Recognition of a phage tail protein by a helical minibinder

An arginine projects from a strand of the phage tail protein targeted here, offering both a charged tip for hydrogen bonding and a long stem to lie against. The site around it includes a tryptophan, a second arginine, several leucines and loops of small residues. The binding described below, like the structures, was predicted by computation and never measured.

Target sequence: MKGLPQLNRRLVLEEPQRAGDGSGGFAESWVALGTLWAEVRPGAGRERAGEFATLSRVPYRITVRGAPEGAASRPRPEQRFREGARLFRILAVAERDAAAQYLICFAEEEVGA

Starting binder, 66 residues: MSVKELLYLINFLLFQYDFSPEEVKKIDKMVNAVERMPGDSSLAIRYLKEILEYLLKKKKEKRRRR

Computed backbone of the complex, before any changes:
Amino acid sequence: MKGLPQLNRRLVLEEPQRAGDGSGGFAESWVALGTLWAEVRPGAGRERAGEFATLSRVPYRITVRGAPEGAASRPRPEQRFREGARLFRILAVAERDAAAQYLICFAEEEVGA
Amino acid sequence: MSVKELLYLINFLLFQYDFSPEEVKKIDKMVNAVERMPGDSSLAIRYLKEILEYLLKKKKEKRRRR
């Protein structure tokens, strides 16, 4: 039997908003789109770099159920997941299986240096 | 409605509303069982419709996620 992902983490999918600040710059803001239940696993190389506590970015693979292209619930690069105070910037999204029942989001958590 | 479309609707409700971990785990277990059935079987469609009705009933007790 193929292993099914364990979607046991509740993540909020957020989308960046562009807002002018009146001087030609941008104010960063994020809008919550909804909740996705996910499997959150360390990305490649996390275990091999025993000093991840000193890195500003930590890689993760975040698996969610698939959604059609264009659906609000389908994660996209440049969006992020939020779990309380933890933030995971989405870098790439790939289909886990040929039928696209699941998506793998390659993400990085920004941590203090 | 196909199994794929029903699954999308179920996941959309989970996306829009803050269901408890217990409710989500129960639903996920049932959905995983359906995903192992032959596609579009009448039994699978019936189970997914029952899950959808359950979520629609429970959603009025929930606050939308932002």

That arginine, target R65, initially met N11 on the binder's first helix and D28, V31, N32 and E35 on its second. Binder F15 lay among target L13, L33 to L36, A72 and S73. Binder P21 and V24 rested on target W37, while binder D18 formed a salt bridge with target R10. Each variant was made from the best design so far, called the parent, and all mutations refer to the binder.

In terms of binding the target, F15Y+V31W was predicted to make the binder inferior to the parent. F15 had combined side-chain packing with a main-chain hydrogen bond to target T35, and V31 had leaned on target R65. Both replacements were larger, so crowding was plausible, but the variant could not be placed reliably on the target and neither mutation could be singled out.

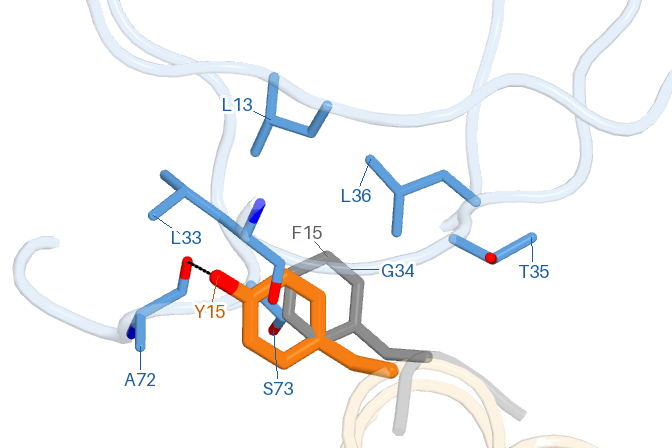
F15Y beside target L13, L33 to L36, A72 and S73, with the old side chain gray, the new one orange and target residues blue. Here and below, any dashes link polar atoms that lie close in one sampled model; the text goes by what most predictions agree on, which may be fewer bonds.

Judged against the parent, the S20T+M30G variant's modelled hold on the target was firmer. Neither loop position 20 nor position 30 in the second helix kept up a target contact, before or after, although binder Y8 gained one with target A67. A subtle adjustment of the binder's shape may have been responsible. Both mutations were carried forward.

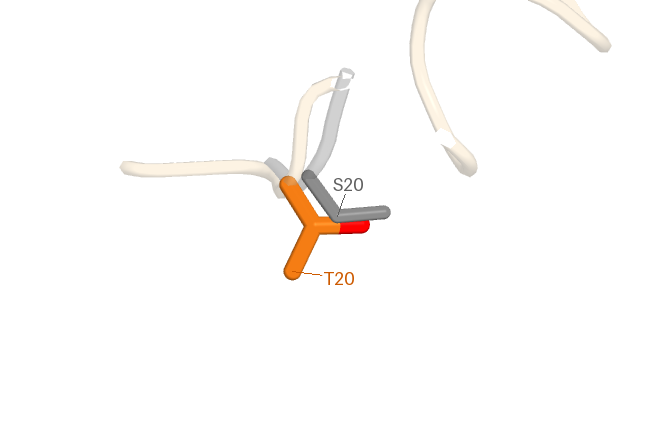
S20T, with no target residue near enough to be drawn.

In the L14Q variant, the computed bond with the target was about as strong as in the parent. Leucine and glutamine alike only grazed target T35 from the first helix, which probably explained the tolerance. Elsewhere, binder N11 gained a hydrogen bond to the backbone of target G66, and binder N32 lost its bond to target R65. The parent was retained.

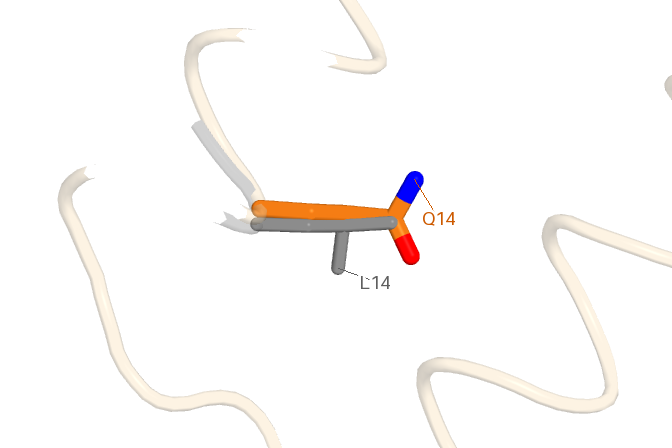
L14Q, with no target residue within drawing range.

For target binding, Y8W+F15Y+D18M was predicted to leave the binder far inferior to the parent. Y8, in the first helix, had lain along the target's G66 to P68 loop, F15 had filled its niche, and D18 had paired with target R10. No dependable bound arrangement emerged. Methionine could not have preserved the salt bridge, though the enlarged rings may also have contributed.

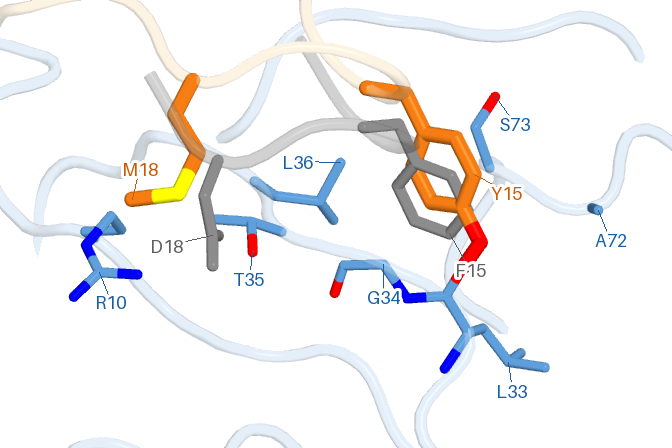
F15Y and D18M with target R10, L33 to L36, A72 and S73.

Compared with the parent, Y8I+D18P+N32Q had a looser predicted hold. It removed the ring beside target P68, replaced the loop charge facing target R10 with a rigid proline, and lengthened an amide that had touched target L4 and hydrogen-bonded to target R65. Any of these could have mattered, and the modelled complex was too uncertain to distinguish them.

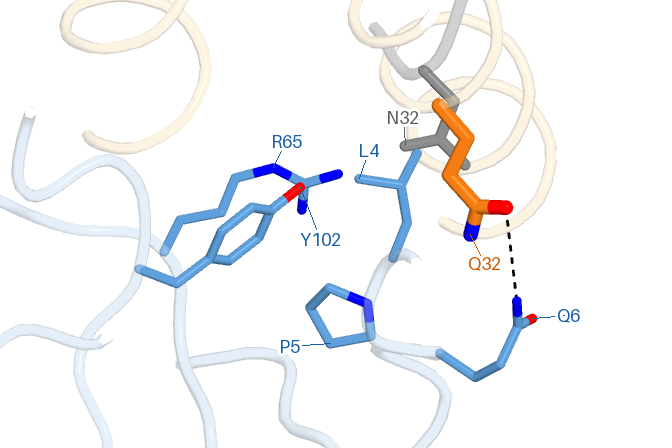
N32Q with target L4, P5, Q6, R65 and Y102.

In the D28N variant, the bond with the target was computed to be stronger than in the parent. The aspartate had formed a salt bridge with target R65. Asparagine still hydrogen-bonded to that arginine and also reached the backbone of target L7. An amide can donate as well as accept hydrogen bonds, a versatility that apparently outweighed the lost charge. Binder E35 also settled against target Y102, while binder N32 lost its bond to target R65. D28N was kept.

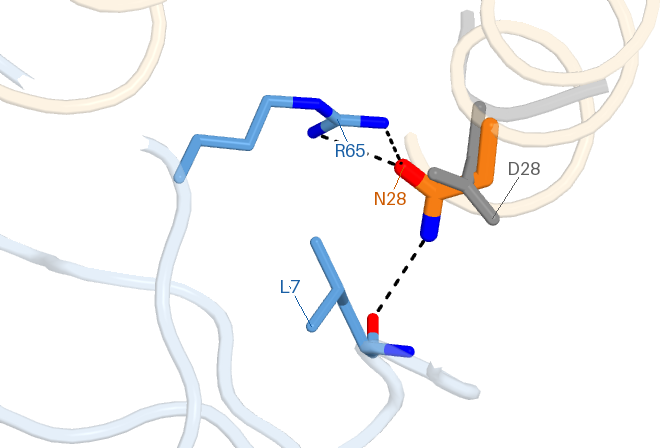
D28N with target L7 and R65.

As a binder of the target, F15Y+N32Q was predicted to be far inferior to the parent. Y15 retained the main-chain bond to target T35 and added a hydrogen bond to the backbone of target A72, but lost contact with target L13. Q32 still touched target L4 and gained a bond to the backbone of target P5. The added bonds may have come at the expense of nonpolar fit, although neither mutation was tested alone.

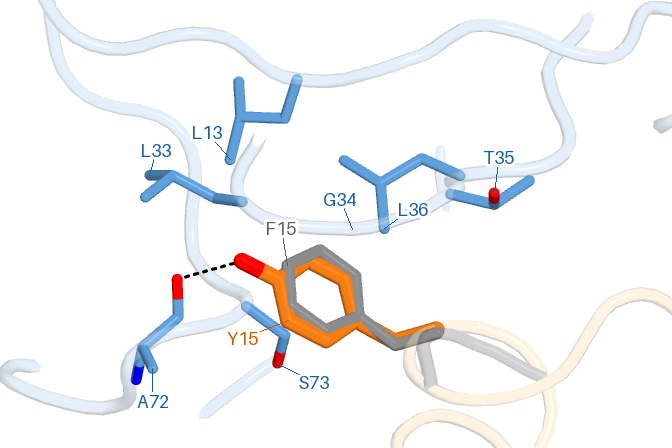
F15Y among target L13, L33 to L36, A72 and S73.

Set against the parent, the E35K variant's expected hold was much looser. The glutamate had nestled against target L4, Q101 and Y102, hydrogen-bonding to the tyrosine, whereas the lysine variant found no convincing placement. A likely reason was repulsion between the new positive charge and nearby target R65.

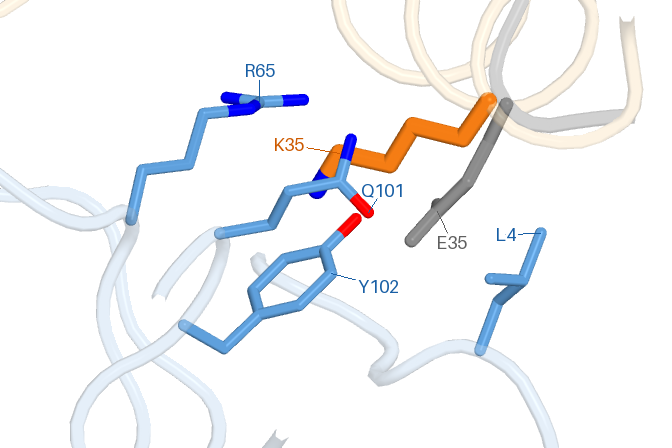
E35K laid onto the parent's pose, with target L4, R65, Q101 and Y102.

In the Y8H+N28H variant, the predicted bond was weaker than in the parent. The smaller ring at position 8 touched target P68 but no longer G66 or A67. H28 rested against target L7 and W37, without asparagine's hydrogen bonds to the L7 backbone and target R65. Either loss could have accounted for the decline.

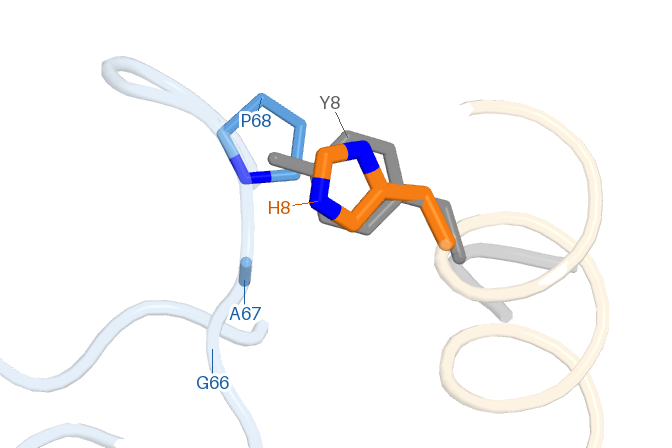
Y8H beside target G66, A67 and P68.

In terms of predicted binding, K26I+E35L+S42A made the binder superior to the parent. Positions 26 and 42, in the second and third helices, had no lasting target contact in either form. L35 stayed against target L4 but gave up the hydrogen bond to target Y102, so an acid was evidently dispensable here. Leucine and alanine both suit helices and may have steadied the fold, but the credit could not be divided. This variant became the parent.

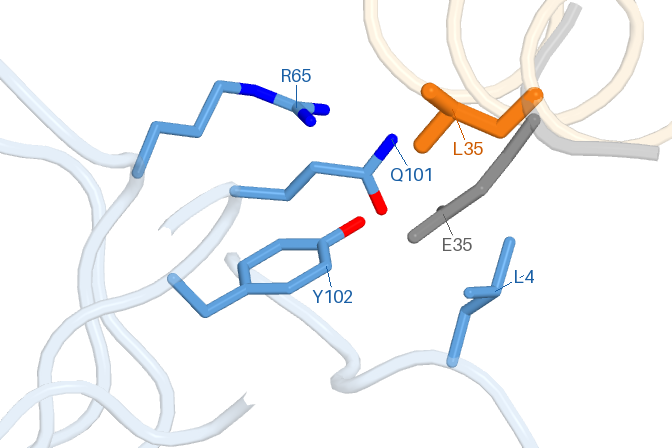
E35L with target L4, R65, Q101 and Y102.

Relative to that parent, F12E+L13V+R65A had a firmer modelled hold. In the first helix, F12 had made no consistent contact, whereas E12 hydrogen-bonded to target S73, and position 13 remained uninvolved. In the binder's tail, its own R65 had hydrogen-bonded to target T35, and the alanine instead lay against target G34. Both the new polar contact and the removal of a positive charge near target R10 might have helped. All three mutations were adopted.

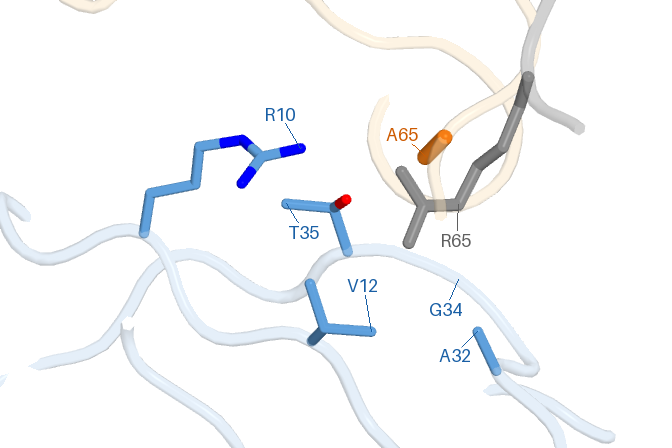
Binder R65A with target R10, V12, A32, G34 and T35.

In the F15N+L35Q+A65Y variant, the computed bond was much weaker than in the parent. N15 formed hydrogen bonds with target R10, T35 and W37 but abandoned the ring's contacts with target L13, L33, G34, A72 and S73. Q35 hydrogen-bonded to target Q101 and Y102, and Y65 lay against target R10 and T35. The binder shifted, gaining backbone bonds through its L14 and Y17 while losing the D18 salt bridge, the N28 bond to target L7 and the Y8 contact with target G66. New polar contacts seemed a poor exchange for the original fit.

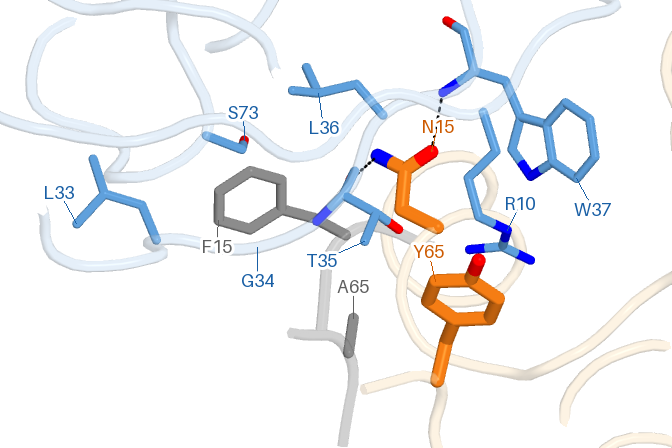
F15N and A65Y with target R10, L33 to W37 and S73.

With respect to binding, N11L+N28Y was predicted to render the design far inferior to the parent. Both asparagines had met target R65, and N28 had also bonded to the backbone of target L7. The variant had no trustworthy position on the target. Leucine and a bulky tyrosine presumably suited this polar region less well than small amides, though their separate effects were unknown.

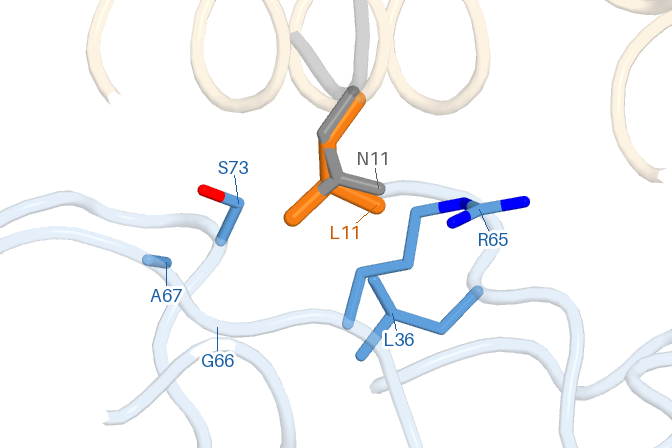
N11L laid onto the parent's pose, with target L36, R65, G66, A67 and S73.

Judged against the parent, the I27V variant's predicted hold was neither appreciably firmer nor looser. This second-helix position made no persistent target contact with either residue, and the binder appeared to tolerate a side chain shorter by one carbon. The mutation was not taken up.

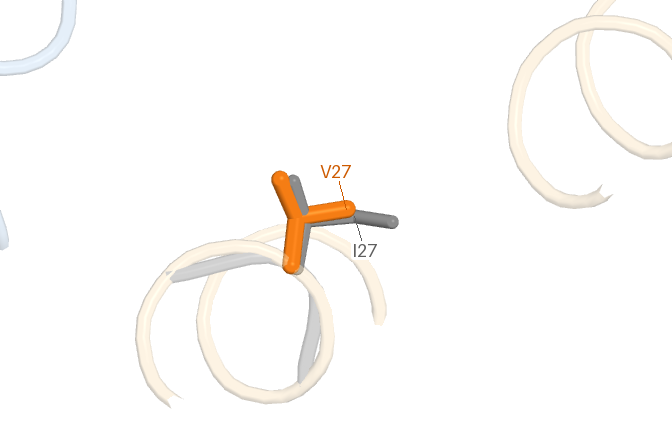
I27V, with no target residue close enough to appear.

In the Y8F+F15H+L35H variant, the modelled bond was far weaker than in the parent. F8 touched target P68 and A71 instead of G66 through P68. H15 kept much of phenylalanine's neighbourhood and added hydrogen bonds to the backbone of target L33 and T35, while H35 met target L4 and Q101 and bonded to Y102. Burying a polar ring among leucines may have been costly, but the contacts alone did not explain so large a decline.

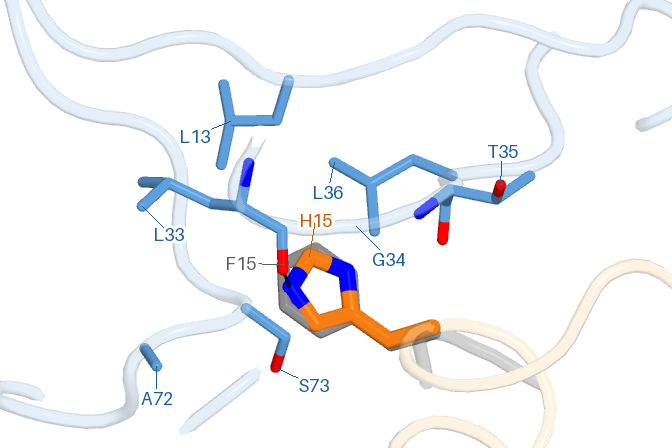
F15H among target L13, L33 to L36, A72 and S73.

In terms of binding the target, A33R was computed to make the binder inferior to the parent. Neither alanine nor arginine engaged the target steadily from this point on the second helix, so the contacts offered no explanation.

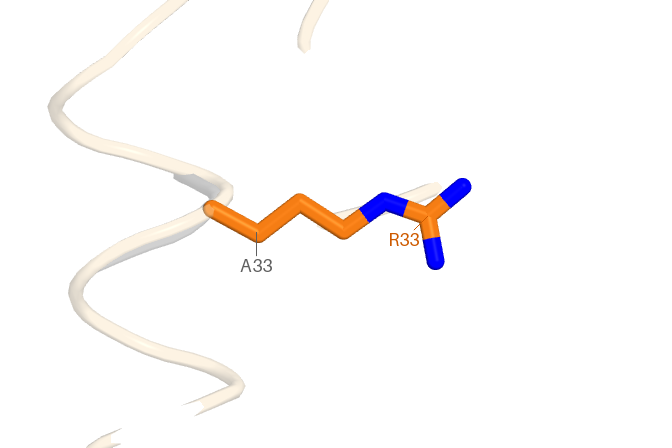
A33R, with no target residue near enough to show.

Beside the parent, the V24L variant had a much looser predicted hold. Valine and leucine both lay against target W37 from the second helix, so the partner was unchanged. The inference was one of shape: compact valine fitted against the indole, whereas the longer leucine may have pushed the helix out of position.

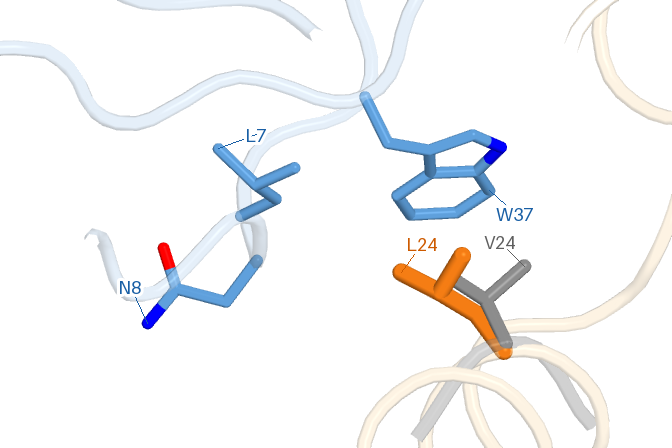
V24L with target L7, N8 and W37.

The best design overall carried F12E+L13V+S20T+K26I+D28N+M30G+E35L+S42A+R65A. It was predicted to bind far better than the starting design, through a confidently modelled interface that also included a hydrogen bond from binder K4 to the backbone of target A99.

Final sequence: MSVKELLYLINEVLFQYDFTPEEVKIINKGVNAVLRMPGDSALAIRYLKEILEYLLKKKKEKRRAR

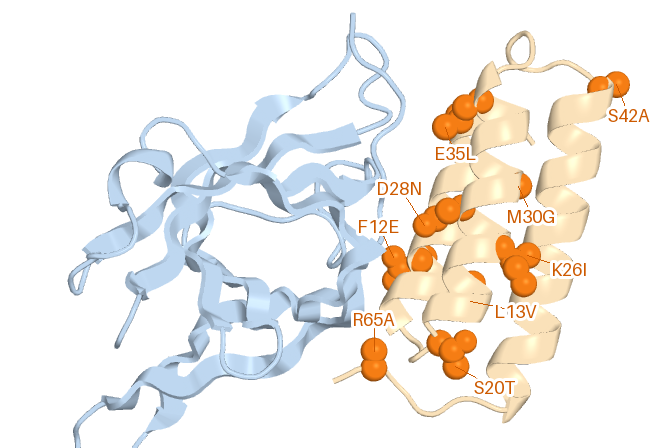
The whole final complex, with the target pale blue, the binder pale orange and side chains that differ from the start as orange spheres.

The predictions favored a binder with phenylalanine at position 15, set among the target's leucines and bonded through its main chain to target T35. They also favored compact valine at 24 against target W37, and asparagine at 28 linking target R65 to the L7 backbone. Single mutations supported the choices at 24 and 28, while every replacement of F15 fared worse but came with other changes. On similarly combined evidence, the preferred supporting residues were tyrosine at 8 along the target's G66 to P68 loop, asparagine at 11 and valine at 31 beside target R65, glutamate at 12 for target S73, aspartate at 18 for target R10, asparagine at 32 by target L4, leucine at 35 by target Y102, and alanine at 65 against target G34.

The predictions disfavored lysine at binder position 35, arginine at 33 and a longer side chain at 24, along with variants bearing rings at 28 or polar groups at 15. On this target, extra hydrogen bonds did not rescue predicted binding in variants that had given up the phenylalanine's nonpolar fit.